# Designing a minibinder against a pyridoxamine 5'-phosphate oxidase family protein

The target is a pyridoxamine 5'-phosphate oxidase family protein from Bacillota.

Target sequence: MERLEHMRRKDRETSREAAWEIFDQSAYSVLSMIYEGKPYATALSVARIGETLYFHCAREGEKLQALRQNPQVCLHAVSHMRNCAEKFTVYYASCTIKGCAKEVQTEEERHQALLAICAAFTPENMEKAQQEIQSAGSSTSVWKIQVDEISGKCHPEK

Starting binder: SEAERLAVLVQRAKNDRAILETGLERYLRKKGGLARPATVRSFETAIRNAPEALARYTRELRRARS

None of these binders has been made or tested, so every structure and outcome here is a computed prediction.

1. What does D16R do? In the starting binder, the first incumbent, D16 of helix 1 hydrogen-bonds to target H111 and Q130 and rests against L115. Result: The variant ranks about level and is set aside. Arginine keeps target H111 and L115 and forms a salt bridge with E108, which may offset the loss of Q130 and of some neighboring contacts.

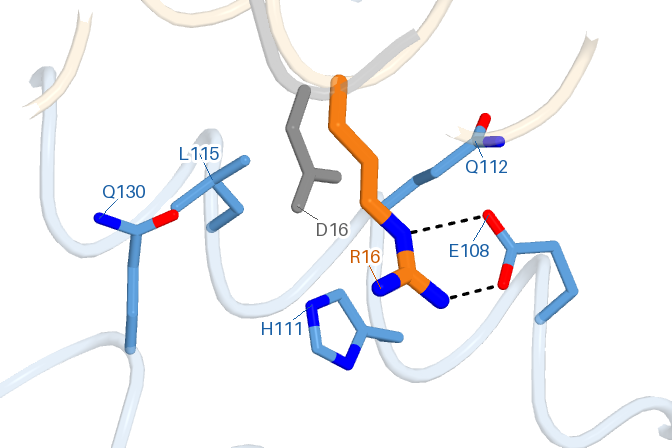
D16R near target E108, H111, L115 and Q130, with the old side chain gray, the new one orange and target residues blue, as in the other close-ups. In every panel, a dashed line is a polar contact in that particular model; the description keeps to bonds found in a majority of the models.

2. How does R12Y fare? Binder R12, in helix 1, lies against target H111 and makes a salt bridge with E108. Result: It ranks lower. Tyrosine still touches target E108 but has no charge to pair with it, and it leaves H111. Losing both interactions is the likely cost.

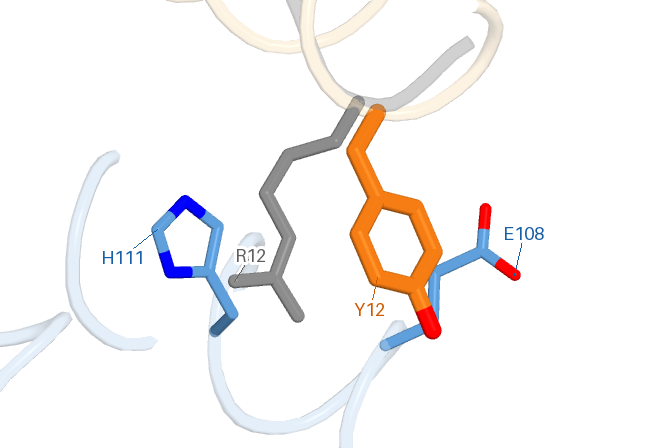
R12Y beside target E108 and H111.

3. What follows from K30E? Binder K30, late in helix 1, contacts target Q25 and hydrogen-bonds to the backbone of S26. Result: The variant ranks far lower. Glutamate only grazes target D24 and Q25, and the salt bridge from binder R29 to target E21 also goes. A carboxylate cannot donate lysine's hydrogen bond and is probably repelled by this acidic patch.

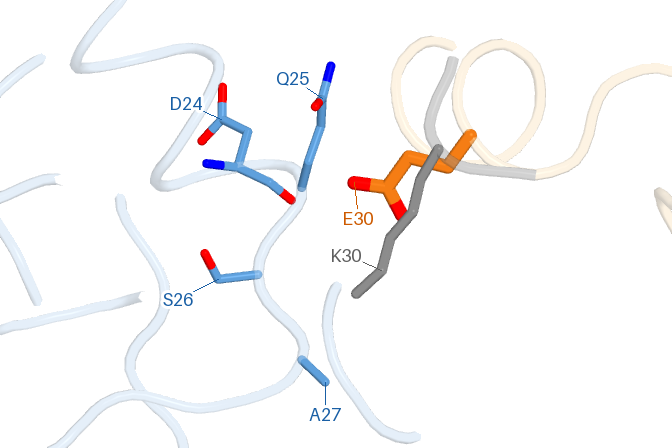
K30E with target D24, Q25 and S26.

4. What is the effect of A46L? Binder A46, in helix 2, sits against target M126. Result: This mutation ranks much lower. The binder can no longer be placed reliably, so its new contacts are unknown. There may be too little room here for leucine.

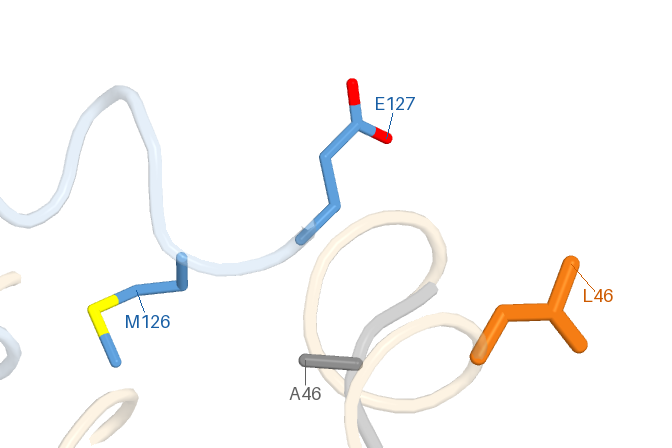
A46L near target M126 and E127, with the variant overlaid on the incumbent's pose.

5. How does I19Q+A46D compare? Binder I19, in helix 1, nestles among target I49, Q112, L115 and A116, while binder A46 meets target M126. Result: The pair ranks far below the incumbent, with no trustworthy placement. Both mutations bring polar groups to largely nonpolar surfaces, a plausible penalty, but their effects cannot be separated.

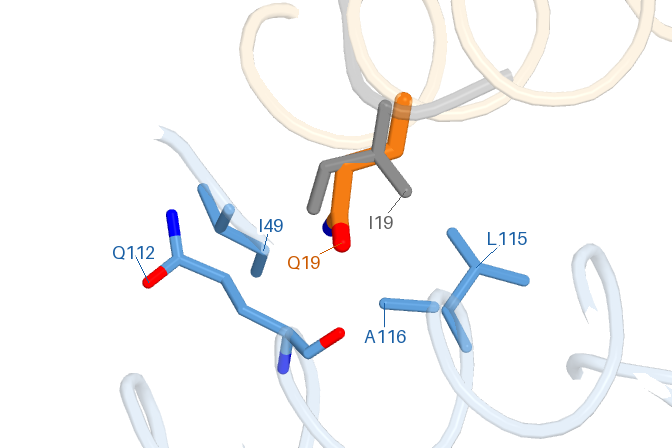
I19Q among target I49, Q112, L115 and A116.

6. What happens with S42A? Binder S42, in helix 2, hydrogen-bonds to the target backbone at E124, M126 and E127. Result: The ranking is essentially unchanged, and serine stays. Alanine only brushes this stretch, while binder L20 gains contact with target M126. The hydroxyl's bonds seem dispensable, perhaps because they barely repay the cost of shedding water.

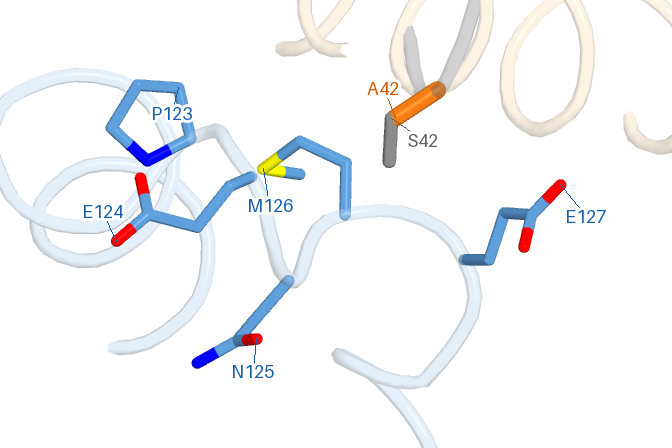
S42A beside target residues P123 to E127.

7. Where does K30R+F43H land? Binder K30 engages target Q25 and the S26 backbone, and binder F43, in helix 2, lies on target A119, P123 and M126. Result: Far lower in the ranking. Arginine keeps target Q25 but loses the backbone bond. Histidine has the same neighbors as phenylalanine, though its polar ring probably suits them less. Either mutation could be responsible.

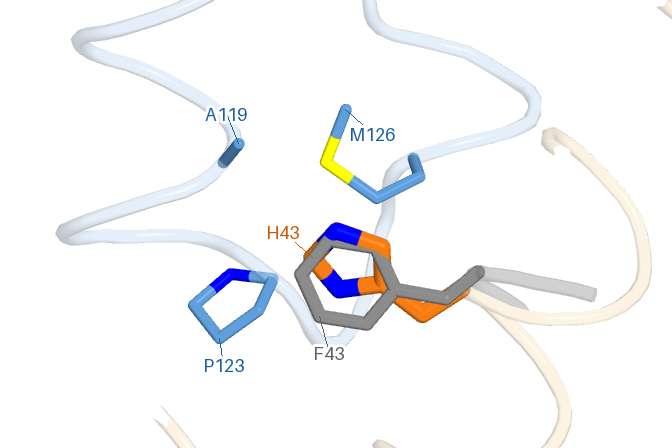
F43H against target A119, P123 and M126.

8. What comes of R12N+I19S? Binder R12 engages target E108 and H111, and binder I19 fills the space by target I49, Q112, L115 and A116. Result: The variant ranks about the same and is not kept. Asparagine retains only target H111, and serine hardly reaches L115. A new hydrogen bond from binder Y57 to target Q134 may compensate, but the contacts do not really explain why such losses are tolerated.

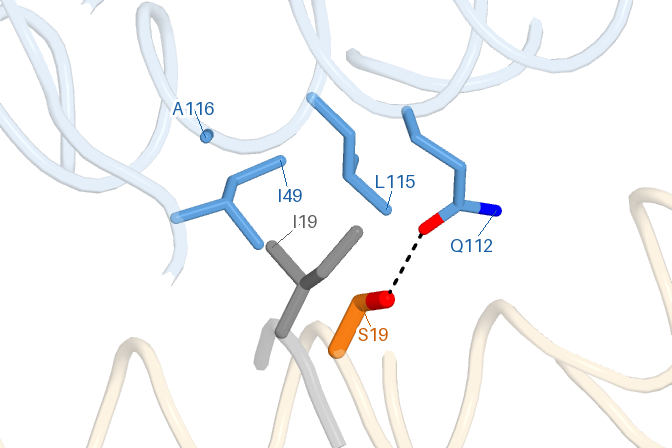
I19S with target I49, Q112, L115 and A116.

9. What does R26W do? Binder R26, in helix 1, forms a salt bridge with target D24 and hydrogen-bonds to the backbone of target R48, despite that residue's like charge. Result: The variant ranks much lower. Tryptophan merely leans on target D24. Its bulky ring apparently cannot replace the charge pairing and the backbone bond.

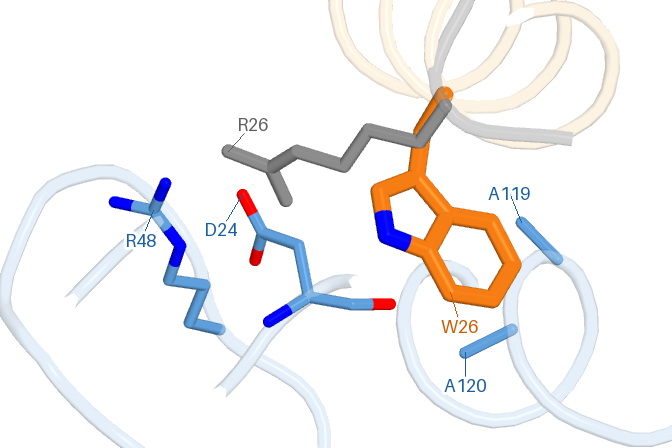
R26W near target D24 and R48.

10. How does A18E+L54E fare? Neither binder A18, in helix 1, nor L54, in helix 2, has a lasting contact with the target. Result: It ranks higher and becomes the incumbent. The glutamates also stay clear of the target, although binder V8 now touches target E108. They may help the arginine-rich binder by balancing its charge or steadying its helices, but neither can be credited alone.

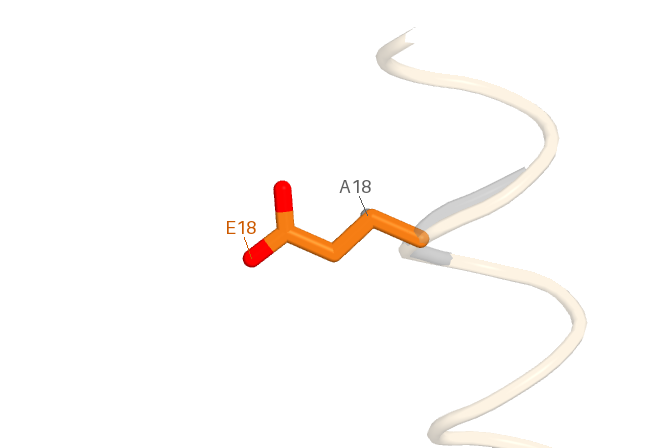
A18E, with no target residue close enough to draw.

11. What about R48E? The binder's own R48, in helix 2, makes no regular contact with the target. Result: The ranking hardly moves, so the mutation is dropped. Glutamate finds no partner either, suggesting that extra negative charge does not help at every position.

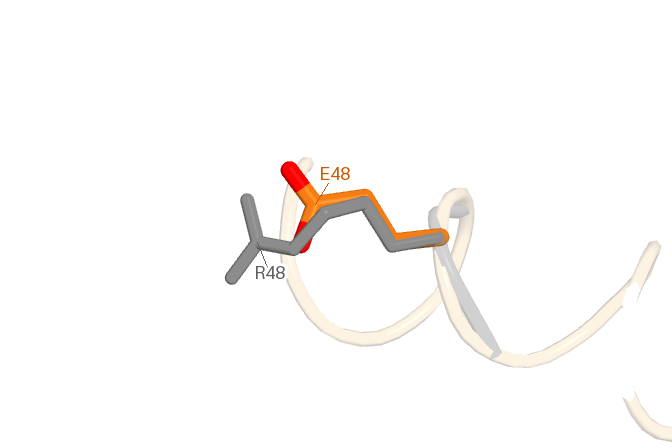
R48E on the binder, with no target residue near enough to show.

12. What is the effect of D16M? Binder D16 hydrogen-bonds to target H111 and Q130 beside L115. Result: The variant ranks lower. The binder shifts, with methionine settling against target I49, Q112 and A116, and binder R12 trading its salt bridge with target E108 for one with E109. Without a polar link to H111, the helix seems to slide into a less favorable position.

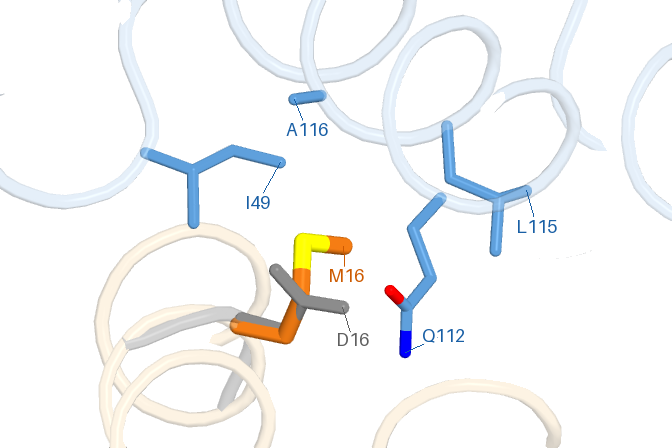
D16M near target I49, Q112, L115 and A116, with the old binder overlaid on the new pose.

13. How does D16E+F43L compare? Binder D16 bonds to target H111 and Q130, and binder F43 covers target A119, P123 and M126. Result: The incumbent stays, as this pair ranks lower. Glutamate keeps the bond to target H111 but not Q130, and leucine touches the same patch as the ring did. A longer acid or a smaller hydrophobe may fit less well, but neither is tested alone.

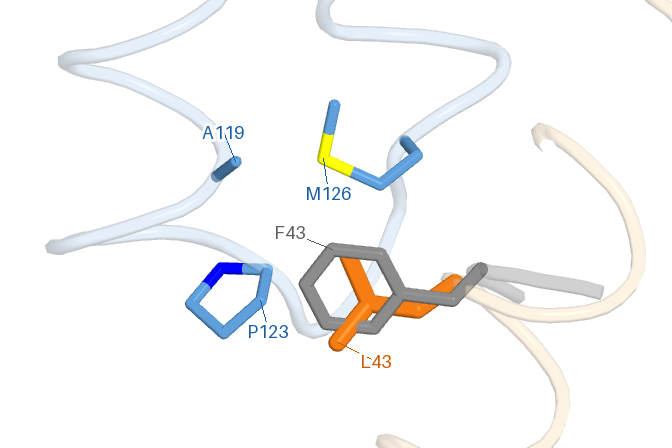
F43L against target A119, P123 and M126.

14. What follows from R36D+N49D? Binder R36, in the loop between the helices, and N49, in helix 2, have no persistent target partners. Result: The variant ranks on a par with the incumbent and is not adopted. Neither aspartate engages the target, which probably explains the indifference.

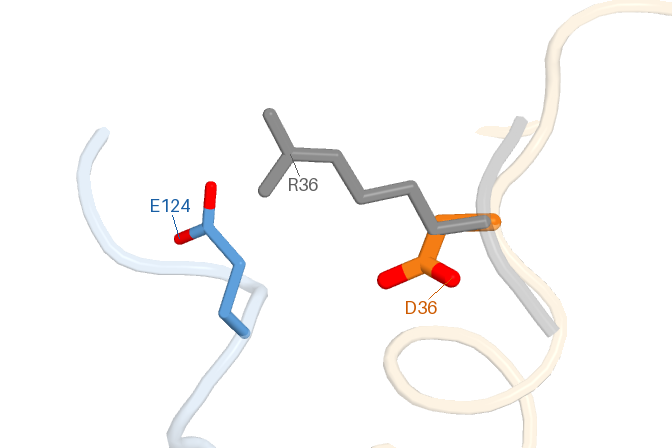
R36D near target E124.

15. What happens with R12K+R29V? These arginines of binder helix 1 form salt bridges with target E108 and E21, respectively. Result: It ranks lower. Lysine hydrogen-bonds to target H111 instead, and valine only skims Q25. The missing bridges are a tempting explanation, but variant 8 lost them too without falling, so they are unlikely to be the whole story.

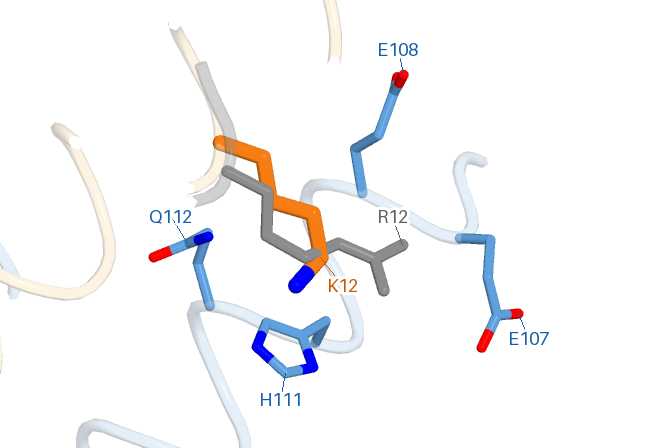
R12K with target E108, H111 and Q112.

16. Where does G23D+K30R land? Binder G23, in helix 1, lightly touches target A119, and binder K30 holds target Q25 and the S26 backbone. Result: The variant ranks far lower, and its placement is too uncertain to read. Aspartate may crowd the space by target A119. K30R is also suspect, since it appears in variant 7, but it is never isolated.

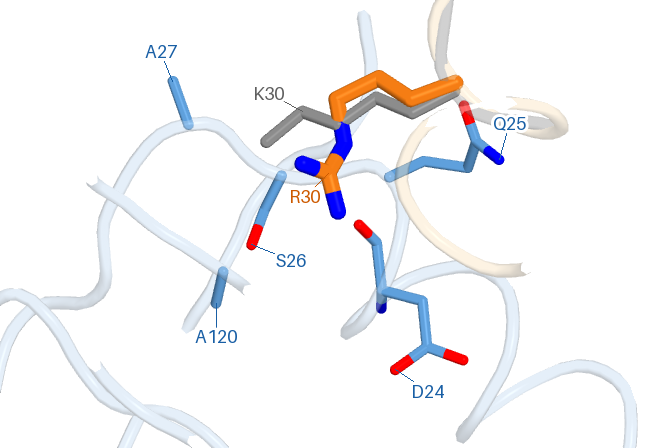
K30R near target D24, Q25 and S26, with the variant superimposed on the incumbent's pose.

17. What comes of N15L+F43M? Binder N15, in helix 1, rests on target Q112, and binder F43 on target A119, P123 and M126. Result: The two designs rank alike, and the incumbent is retained. Leucine scarcely meets target Q112, methionine covers the same patch as phenylalanine, and binder T45 gains a hydrogen bond to target E127. An aromatic ring therefore seems optional at 43, at least in this pairing.

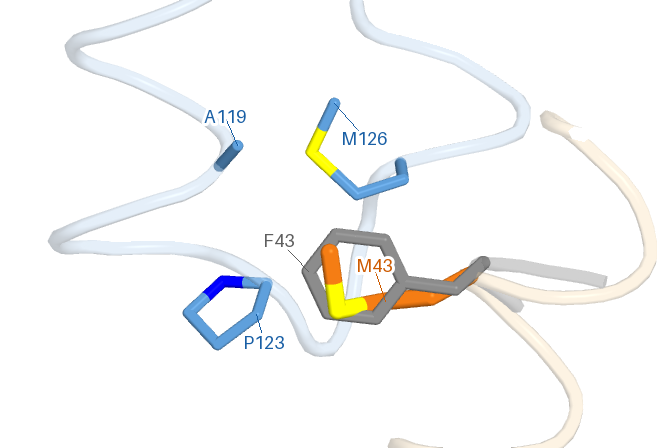
N15L+F43M, shown at position 43 with target A119, P123 and M126.

18. What does P51A do? Binder P51 lies within helix 2 and has no stable target contact. Result: The variant ranks higher and takes over as incumbent. Alanine also stays off the target, while binder S42 exchanges its backbone bond to target E127 for one to P123. Proline interrupts helical hydrogen bonding, so removing it may steady the helix that carries S42 and F43.

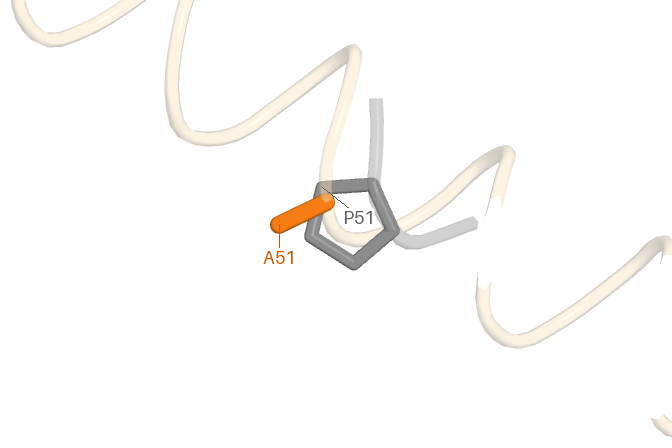
P51A, with no target residue within drawing range.

19. How does D16S fare? In the incumbent, binder D16 hydrogen-bonds to target H111 and lies against L115. Result: It ranks lower. Serine barely reaches either residue and is probably too short to keep the bond. Of the single mutations here, only arginine, which preserves that bond, holds its rank.

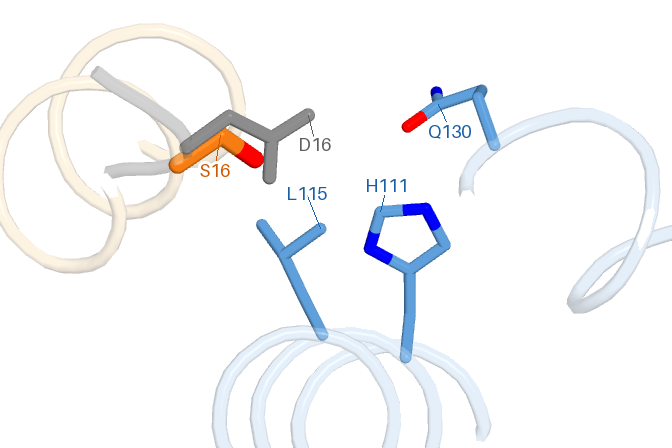
D16S with target H111, L115 and Q130.

The best design overall is variant 18, which carries A18E+L54E+P51A. It ranks higher than the starting binder, and its interface is predicted with confidence.

Final binder: SEAERLAVLVQRAKNDREILETGLERYLRKKGGLARPATVRSFETAIRNAAEAEARYTRELRRARS

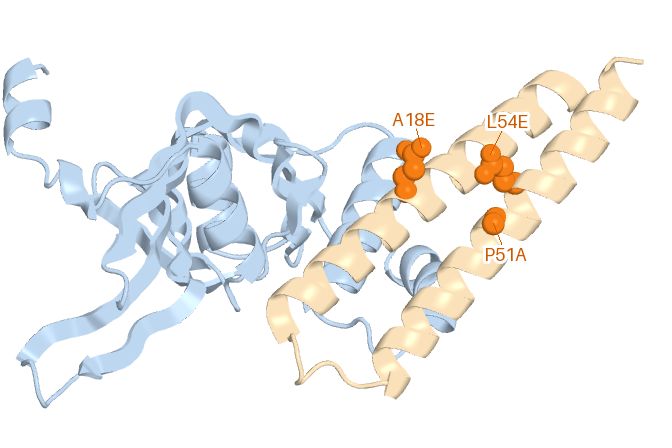
The final complex, with the target pale blue, the binder pale orange and the side chains that differ from the start as orange spheres.

The predictions favor keeping R26 and K30 on binder helix 1, where long, positive hydrogen-bond donors meet target D24, Q25 and the backbone of S26 and R48. Binder R29 adds a salt bridge to target E21. Further along the same helix, position 16 appears to need a polar side chain that reaches target H111, with aspartate or arginine serving. Arginine at 12 suits target E108 and H111, and isoleucine at 19 fills the patch around target L115, although one double mutant replaces both without an evident penalty.

On binder helix 2, the predictions favor a sizeable nonpolar side chain at 43, phenylalanine or possibly methionine, against target A119, P123 and M126. They also favor a small residue at 46, while 42 accepts serine or alanine.

The clearest things to avoid are glutamate at binder position 30, tryptophan at 26 and leucine at 46, followed by tyrosine at 12 and methionine or serine at 16. I19Q, G23D, K30R, F43H and A46D deserve caution, though they appear only in pairs. The predicted gains come from positions that do not touch the target: glutamates introduced together at 18 and 54, and alanine in place of the helical proline at 51.